Trial notes on an antibody Fv against cystatin-B

The most distinctive residue of this site on cystatin-B was a valine near the end of a strand, just ahead of the loop that turns away from it, with several light-chain side chains gathered around it. Cystatin-B is an inhibitor of cysteine proteases found inside cells. Structures and binding effects alike were computed here, not measured, so whether any of these designs really binds is unknown.

Target, cystatin-B: MMMCGGLSDPVAADEKVQTICDGVKNHVEAKLGKNYGVFTAKSYTTQVVAGTNYFIKVHVGGDEHIHLRVYQRLPCNGGETELSDVQEGKSHHDPIEHF

That valine is Val48. Around it lay Thr46 and Gln47 in the same strand, the loop of Val49, Ala50 and Gly51, the glycine-rich stretch near the start of the chain, the loop of Leu74, Pro75 and Cys76, and the tail residues His98 and Phe99. Arg69 and Lys16 supplied positive charge.

The binder was an antibody Fv, its heavy chain marked H: and its light chain L:; target residues carry no prefix. Numbering is sequential along each chain shown. Each trial altered the template, meaning the best design so far.

Starting design: VH: DVQLQESGPSLVKPSQTLSLTCSVTGDSIKHNEGSWIRKFPGNRLEYMGYVDERDKTYYNPSLKSRISITRDTSKNQYYLDLNSVTTEDTATYYCANTGTGYWGQGTLVTVSA VL: DIVLTQSPATLSVTPGNSVSLSCRASQSIEDYLHWYQQKSHESPRLLIKYAKESASGIPSRFSGSGSGTDFTLSINSVETEDFGMYFCQQNYDLPLTFGGGTKLEIK

Predicted structure:
């Protein structure tokens, strides 16, 4: 069986991950042409790179979720975050997959 | 299963360019970061650099003027070029795909006259 | 450069016993410390990321602890397939660096 992405099992989001999401919210909204009144990180997993790639499930109202890929720079470089990509049309049950 | 395999010459003469290819199967490299790491005799590991999904690169300063890392997403391959090699560049060279945490099998490259 | 010092260099253990491997950083790297395993004639693989988080598919007998400068990889009830080299790696600051390794061998 082919394993795509190889992400570890997600864990529950915390305040640090919510802060990451809040930091890219405007870019997400601009990319999707939407305004979200609810933007709550639910779960996430990471990849070790030169920095960290976060893959985050975000609740955006009702049953609607989106998945974010966010790159965070190394701590010594200020830890700045950058939105890499977004997947729309997710439910709370959809697994976080590499994208 | 995702697999990485290094290929290239096992013997390179001093002052020449070492060129290696990393072939990836079981996943696309389009959205992944690829790294090159080498292991010297005596088990010392050195992180050489990476190319990311935006084709942005990082090179270890110890190698910066001699190293080039590139990729070809249509062939699903990463490449390493190391210029002006010396016997001190003798090592086992690995490519690695981030996210899976797995490395290729490694290829021993000997630099000798 | 951030220096990672691993100890002991070699650790001999009888299968079934538990061990701890040490990695110490020359400055705080918070939890940006990762552990790799390389068995004889095999490729390295990621075991533990961010000091404490298991990588995908890693047996629960492997666990990590520590933060700042002092880190530990613990292996509860060592199995024969666990013998090999263990490396720590930091991604707190560039250049990314590895420790010198600990060889885990049969007693």
């Amino acid at each position: 069986m082919m394993m795509c992405g190889g992400l570890s099992d997600p864990v529950a989001a915390d305040e640090k991950v919510q802060t990451i999401c809040d930091g890219v919210k405007n870019h997400v909204e601009a990319k999707l042409g939407k305004n979200y009144g609810v933007f709550t990180a639910k779960s996430y997993t990471t990849q070790v790179v030169a920095g960290t790639n976060y893959f985050i499930k975000v609740h955006v109202g009702g049953d609607e979720h989106i998945h974010l890929r966010v790159y965070q720079r190394l701590p010594c470089n200020g830890g700045e975050t950058e939105l890499s990509d977004v997947q729309e049309g997710k439910s709370h049950h959809d697994p976080i997959e590499h994208f | 299963d995702v697999q990485l395999q290094e290929s290239g010459p096992s013997l390179v003469k001093p002052s020449q360019t070492l060129s290696l290819t990393c072939s990836v199967t079981g996943d696309s490299i389009k959205h992944n970061e690829g790294s090159w790491i080498r292991k010297f005799p005596g088990n010392r590991l050195e992180y050489m650099g990476y190319v990311d999904e935006r084709d942005k690169t990082y090179y270890n300063p110890s190698l910066k003027s001699r190293i080039s890392i590139t990729r070809d997403t249509s062939k699903n391959q990463y490449y390493l070029d190391l210029n002006s090699v010396t016997t001190e560049d003798t090592a086992t060279y690995y490519c690695a795909n981030t996210g899976t945490g797995y490395w290729g099998q490694g290829t021993l490259v000997t630099v000798s006259a | 450069d951030i220096v990672l010092t691993q100890s002991p260099a070699t650790l001999s253990v009888t299968p079934g016993n538990s061990v701890s491997l040490s990695c110490r950083a020359s400055q705080s790297i918070e939890d940006y410390l990762h552990w790799y395993q390389q068995k004889s004639h095999e490729s390295p693989r990621l075991l533990i990321k961010y000091a404490k988080e298991s990588a995908s598919g890693i047996p629960s007998r492997f666990s990590g602890s520590g933060s700042g400068t002092d880190f530990t990889l613990s292996i509860n009830s060592v199995e024969t397939e666990d013998f090999g080299m263990y490396f720590c790696q930091q991604n707190y600051d560039l250049p990314l660096t590895f420790g010198g390794g600990t060889k885990l061998e049969i007693k």

Trial 1 combined three heavy-chain substitutions, H:H31Y, H:Y50V and H:G99T. Together they were predicted to leave the binder a much weaker binder, and the template stood. In CDR-H1, the backbone of H:His31 had hydrogen-bonded to Arg69. In CDR-H2, H:Tyr50 had rested against Ala50. H:Gly99, in CDR-H3, had only grazed Gly5, Gly6, Gln47 and Val48. None of the three new side chains could be placed reliably. Threonine adds bulk where glycine had no side chain, which may have crowded the target, but the loss cannot be divided among the three.

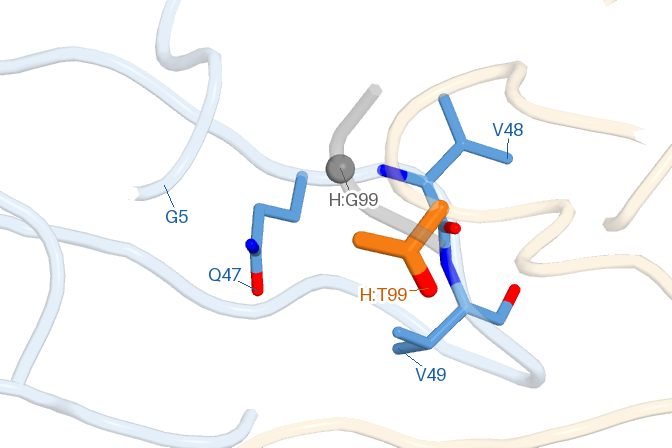
Close-up of H:G99T, laid onto the earlier design's pose, with the old side chain in gray, the new one in orange and target residues Gly5, Gln47, Val48 and Val49 in blue. The close-ups each come from a single predicted structure, whose polar contacts are dashed; the discussion ignores those that don't recur across predictions.

Trial 2 paired H:R54I with L:L96I. With both, the binder was predicted to bind the target less tightly, and the template was kept. H:Arg54, in CDR-H2, had formed a salt bridge with Glu82, while L:Leu96, in CDR-L3, had packed against Ala50. The model gave no dependable position for either isoleucine. Isoleucine carries no charge to offer Glu82, a plausible part of the loss, though the light-chain change was not tested apart from it.

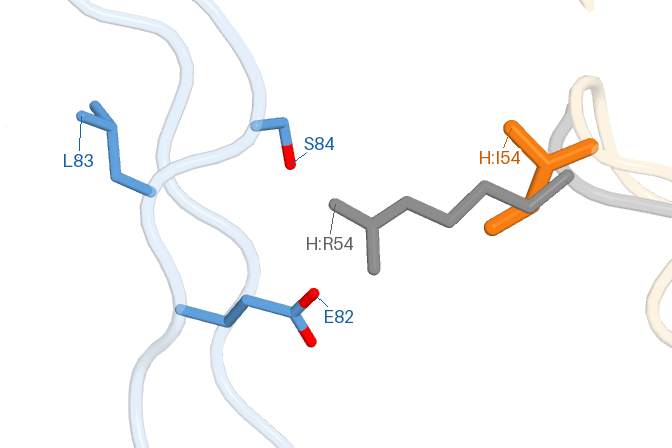
Close-up of H:R54I with target residues Glu82, Leu83 and Ser84.

Trial 3 made one substitution, L:K49H. In our computational screen, it was predicted to weaken binding greatly, so the template did not change. L:Lys49 is a framework residue, yet it was among the busiest in the interface: it hydrogen-bonded to Ser8 and to both the side chain and backbone of Thr46, and lay along Val48. The histidine could not be placed with confidence. A likely reason is that histidine is shorter than lysine and usually carries less positive charge, making it a poor substitute for a long side chain serving several partners.

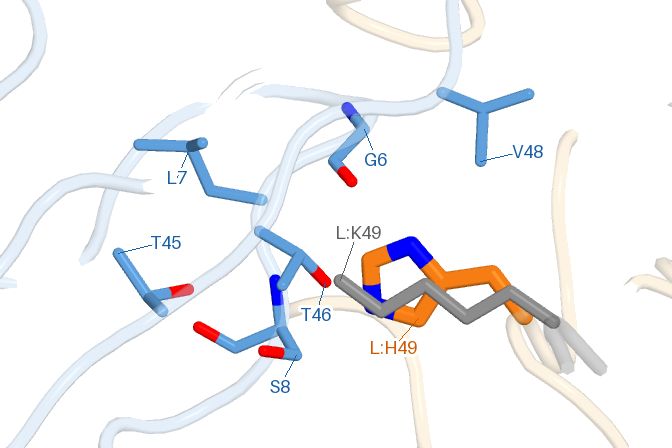
Close-up of L:K49H with target residues Gly6, Leu7, Ser8, Thr45, Thr46 and Val48.

Trial 4 joined L:Y50G and L:N91D. With the pair, the predicted hold of the binder on the target loosened greatly, and the template stayed. L:Tyr50, in CDR-L2, had packed against Thr46, Val48 and Thr52 and hydrogen-bonded to Thr52. L:Asn91, in CDR-L3, had hydrogen-bonded to the backbone of Val49 and Gly51 and touched Leu74. Neither replacement settled into a trustworthy pose. Glycine has no side chain with which to cover Val48, which probably hurt; how much the new charge at L:91 added is unknown.

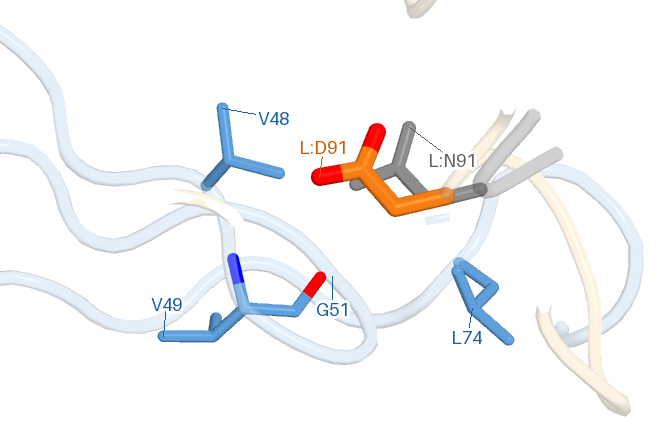
Close-up of L:N91D, laid onto the earlier design's pose, with target residues Val48, Val49, Gly51 and Leu74.

Trial 5 brought together H:K56I, L:E53D and L:S56T. Predicted call: no difference. The template was not replaced. H:Lys56, in CDR-H2, had sat near Arg73, a residue of like charge, and H:Ile56 made no lasting contact. L:Glu53 had only brushed Thr46, and L:Asp53 found nothing steady. At L:56, in CDR-L2, the serine's backbone had hydrogen-bonded to Ser8; the threonine's side chain instead hydrogen-bonded to the backbone of Gly6 and Ser8. Removing a like charge might have been expected to help, but no net gain appeared, and opposing effects could be hidden in the sum.

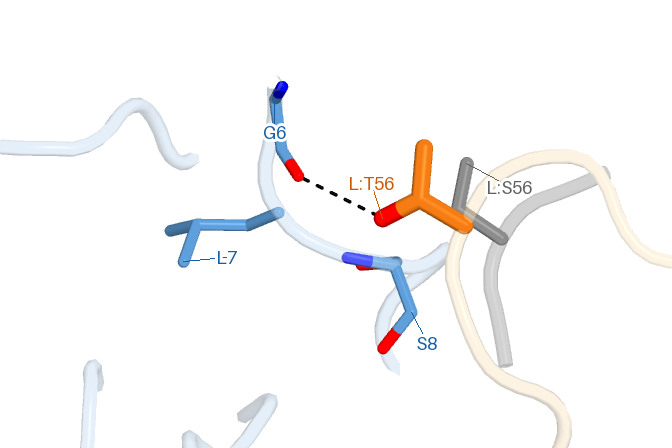
Close-up of L:S56T with target residues Gly6, Leu7 and Ser8.

Trial 6 tested H:E33K together with L:Y92P. Entry for this pair: relative to the running best, predicted binding deteriorated severely. The template remained. H:Glu33, in CDR-H1, had packed on Val49 and hydrogen-bonded to the backbone of Ala50. L:Tyr92, in CDR-L3, had lain against Pro75. Both new side chains were left without a reliable placement. The heavy-chain change reversed a charge and the light-chain change removed an aromatic ring; either could have contributed, and the trial does not separate them.

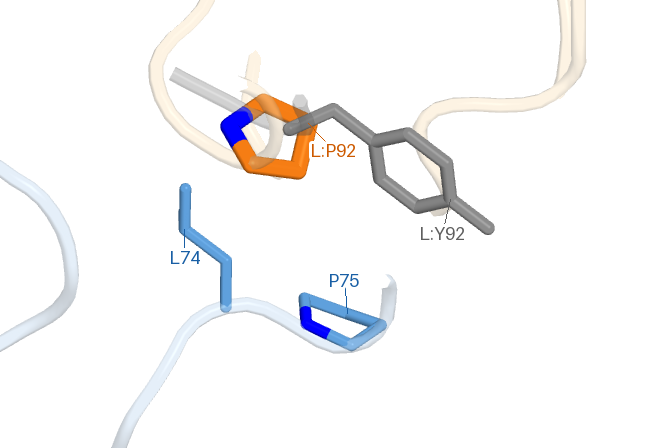
Close-up of L:Y92P with target residues Leu74 and Pro75.

Trial 7 returned to a single substitution, H:N32K. It was predicted to leave the binder a weaker binder, and the template went on unaltered. H:Asn32, in CDR-H1, had hydrogen-bonded to His98 near the end of the target chain. The lysine had no confident position there. Lysine is longer than asparagine and positively charged, so it may have been too large, or too highly charged, for a place beside His98.

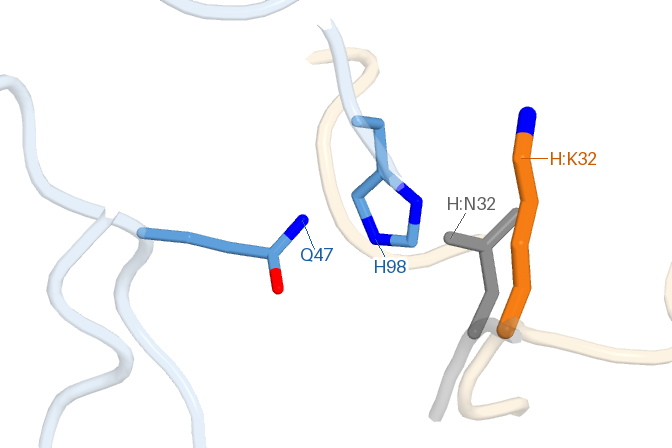
Close-up of H:N32K with target residues Gln47 and His98.

Trial 8 paired H:G101E with L:L96F. With both, the binder was predicted to bind the target more tightly, and this design became the template. H:Gly101, in CDR-H3, had made no steady contact; H:Glu101 packed on Gln47 and Val48 and hydrogen-bonded to the backbone of Val48. L:Phe96 kept the packing on Ala50 and added Leu74. Elsewhere, H:Thr98 now packed on Gln47 and H:Tyr102 on Gly6. The larger, aromatic phenylalanine probably covered more nonpolar surface than leucine had, but the two substitutions share the credit.

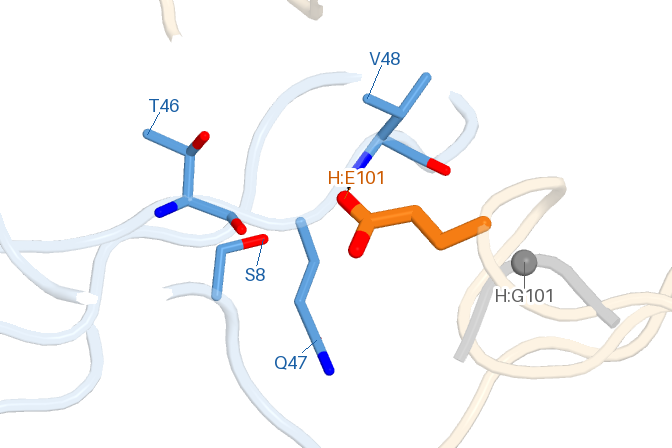
Close-up of H:G101E with target residues Ser8, Thr46, Gln47 and Val48.

Trial 9 combined L:Y32P and L:L94A. In our computational screen, the pair was predicted to weaken binding, and the template was retained. L:Tyr32, in CDR-L1, had packed on Pro75, whereas L:Pro32 made no steady contact. L:Leu94, in CDR-L3, had packed on Leu74, whereas L:Ala94 only skimmed Cys76. The hydrogen bond from L:Asn91 to the backbone of Gly51 also disappeared. Alanine was probably too small to cover Leu74, though the share owed to each change is open.

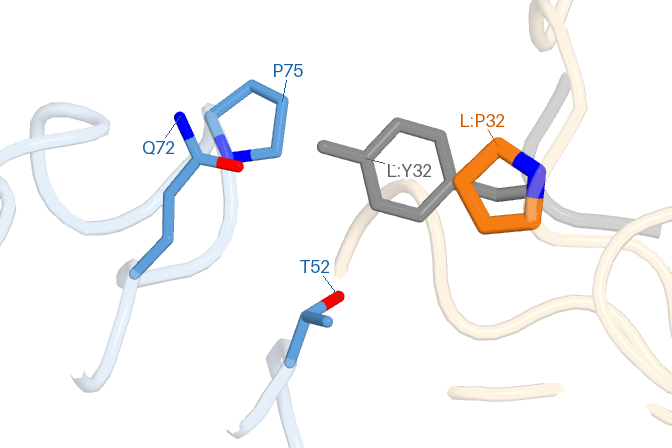
Close-up of L:Y32P with target residues Thr52, Gln72 and Pro75.

Trial 10 put H:Y50W, L:D31N and L:N91I into the template. With these three, the predicted hold of the binder on the target loosened, and none was carried forward. H:Tyr50 had packed on Ala50, and L:Asp31, in CDR-L1, had come faintly near Lys16. L:Asn91 had packed on Val48 and hydrogen-bonded to the backbone of Val49 and Gly51. No new side chain had a firm pose. Isoleucine's side chain cannot form hydrogen bonds, so losing those at L:91 may explain part of the result, but not demonstrably all of it.

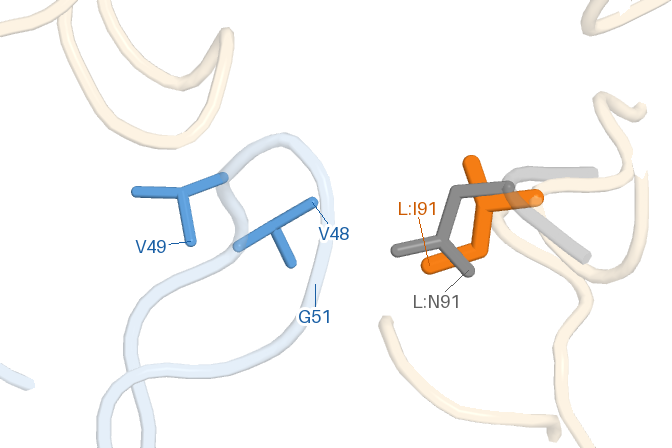
Close-up of L:N91I with target residues Val48, Val49 and Gly51.

Trial 11 was the single substitution H:T98S. Predicted call: better. It became the template. H:Thr98, in CDR-H3, had packed on Gln47; H:Ser98 kept that packing and added a hydrogen bond to Gln47. Farther away, the backbone of H:His31 gained a hydrogen bond to His98, and L:Asp31 formed a salt bridge with Lys16, while L:Glu53 lost a hydrogen bond to Thr46. Serine keeps threonine's hydroxyl with less bulk, which may have eased a closer fit beside Gln47.

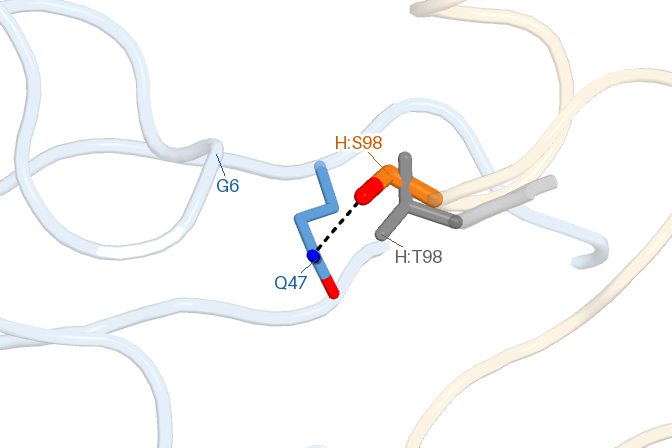
Close-up of H:T98S with target residues Gly6 and Gln47.

Trial 12 gathered H:N32S, H:E53D and H:S98N. Entry for the trio: relative to the running best, predicted binding improved, and all three entered the template. H:Asn32 had hydrogen-bonded to Gln47 and packed on His98; H:Ser32 only grazed His98. H:Asp53, in CDR-H2, kept the salt bridge that H:Glu53 had made with Arg69. H:Asn98 still packed on Gln47 but exchanged its hydrogen bond there for one to the backbone of Gly6. H:Asp27 gained a hydrogen bond to His98, and H:His31 packed on His98 and Phe99 while losing its backbone hydrogen bond to His98. The smaller serine may have left room for these neighbors, though no single change can claim the gain.

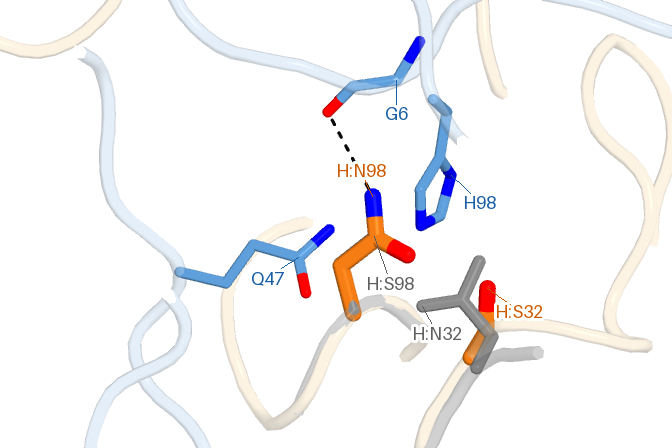
Close-up of H:S98N and H:N32S with target residues Gly6, Gln47 and His98.

Trial 13 tried H:G26S, H:D27E and L:Y50H. The set was predicted to leave the binder a weaker binder, and the template was unchanged. H:Gly26 had lightly touched Gly5, and H:Ser26 lightly touched Met3. H:Asp27, in CDR-H1, had packed on Gly5 and His98 and hydrogen-bonded to His98; H:Glu27 kept only slight contact with Cys4 and Gly5. L:His50 exchanged the tyrosine's contacts with Val48 and Thr52 for packing and a hydrogen bond at Thr46. H:Asn98 also lost its hydrogen bond to Gly6. Histidine's smaller ring may have covered Val48 less well, but three changes were in play.

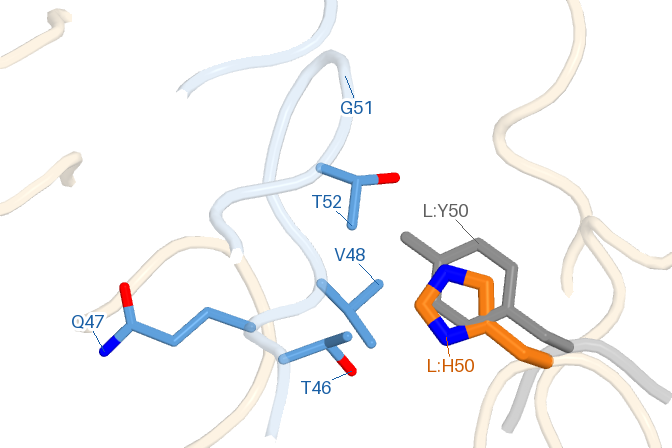
Close-up of L:Y50H with target residues Thr46, Gln47, Val48, Gly51 and Thr52.

Trial 14 combined H:D27Y, H:H31F and L:K49H. With them, the binder was predicted to bind the target much less tightly, and the template held. H:Asp27 had its contacts with Gly5 and His98. H:His31 had hydrogen-bonded through its backbone to Arg69 and packed on His98 and Phe99. L:Lys49 had still served Ser8, Thr46 and Val48. All three replacements lacked a dependable pose. Since L:K49H alone had been predicted to be very costly in the starting design, it may account for much of the loss; the other two remain unresolved.

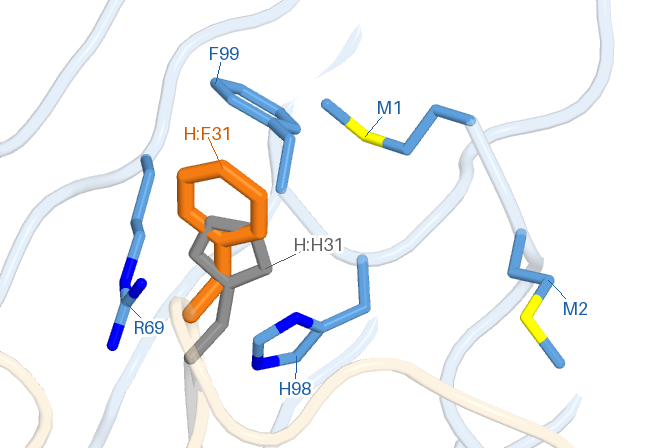
Close-up of H:H31F with target residues Met1, Met2, Arg69, His98 and Phe99.

Trial 15 joined H:R54K, L:Y32N and L:Y50W. In our computational screen, the group was predicted to strengthen binding, and it became the template. H:Arg54 by now had only weak contact with Glu82 and Ser84, and H:Lys54 had none that lasted. L:Asn32 reduced the tyrosine's packing on Pro75 to a light touch. L:Trp50 kept the packing on Val48 and Thr52 and moved its hydrogen bond from Thr52 to Thr46. Tryptophan's larger aromatic surface suits a nonpolar residue like Val48 and may have outweighed the thinner contacts elsewhere, but that remains an inference from a combined trial.

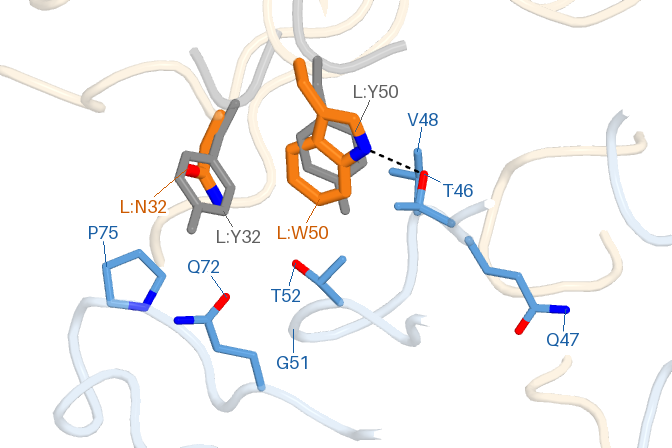
Close-up of L:Y50W and L:Y32N with target residues Thr46, Gln47, Val48, Gly51, Thr52, Gln72 and Pro75.

Trial 16 made one substitution, H:S32K. With it, the predicted hold of the binder on the target loosened greatly, and the template was kept. H:Ser32 had barely met His98, so little direct contact was at stake. The lysine had no reliable placement. As with the earlier lysine at this position, its length and positive charge probably suited the neighborhood of His98 poorly.

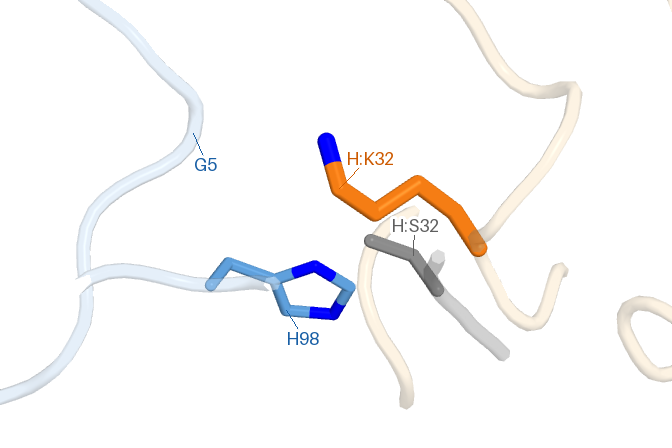
Close-up of H:S32K with target residues Gly5 and His98.

Trial 17 changed H:Asp27 alone, by H:D27N. Predicted call: much worse. The template stood. H:Asn27 kept the packing on Gly5 and the hydrogen bond to His98, and even added a hydrogen bond to the backbone of Gly5. H:Asn98 shifted its hydrogen bond from the backbone of Gly6 to that of Gly5, and H:His31 no longer packed on His98. These modest shifts do not readily explain so large a loss. The substitution did remove a negative charge, which may have mattered near His98.

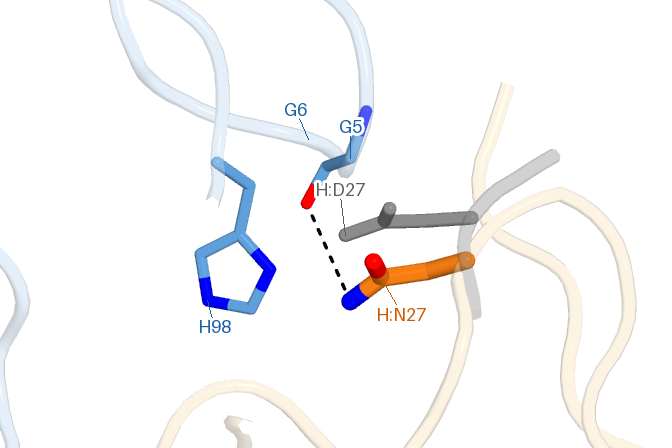
Close-up of H:D27N with target residues Gly5, Gly6 and His98.

The best design overall was therefore the template set in trial 15, predicted to bind far more strongly than the starting design, with moderate confidence in its modelled interface.

Final design: VH: DVQLQESGPSLVKPSQTLSLTCSVTGDSIKHSEGSWIRKFPGNRLEYMGYVDDKDKTYYNPSLKSRISITRDTSKNQYYLDLNSVTTEDTATYYCANNGTEYWGQGTLVTVSA VL: DIVLTQSPATLSVTPGNSVSLSCRASQSIEDNLHWYQQKSHESPRLLIKWAKESASGIPSRFSGSGSGTDFTLSINSVETEDFGMYFCQQNYDLPFTFGGGTKLEIK

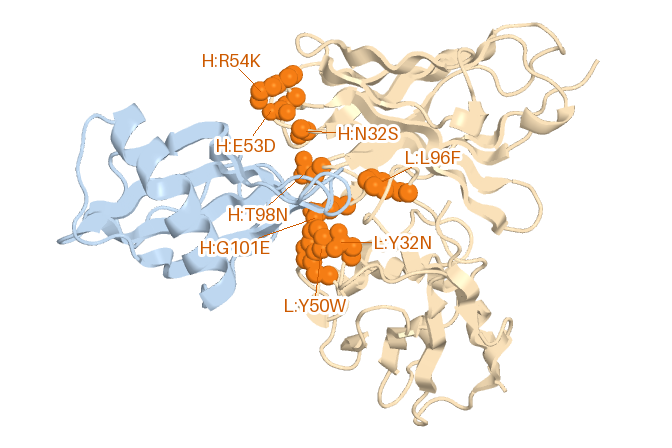
The whole final complex, with the target in pale blue, the binder in pale orange and the side chains that differ from the start shown as orange spheres.

Taken together, the predictions favored a binder that covers Val48 and its neighbors with nonpolar and aromatic surface while meeting the polar groups around them. On the light chain, the clearest requirement was a long, positively charged lysine at L:49, reaching Thr46 and Val48; histidine there was predicted to be very costly, even alone. At L:50 the predictions leaned toward a large aromatic side chain: tryptophan came with a gain, glycine and histidine with losses, always in company. L:Asn91 appeared worth keeping for its hydrogen bonds to the backbone of Val49 and Gly51, and phenylalanine at L:96 for its packing on Val49, Ala50 and Leu74, again on combined evidence.

On the heavy chain, the predictions favored a small polar residue at H:32 and spoke against lysine, which lost on its own in two templates. They favored aspartate at H:27, where even the close neutral relative asparagine lost heavily. An acid at H:53 suited Arg69, and aspartate served as well as glutamate for that salt bridge. At H:98, small or medium polar side chains suited Gln47 and Gly6, with the step from threonine to serine supported by itself. H:Glu101 added contact with Gln47 and Val48, though its gain was shared with L:Phe96. H:Glu33 and H:Tyr50 kept their places at Val49 and Ala50; their replacements came only in losing combinations, so the case for them is suggestive, not settled.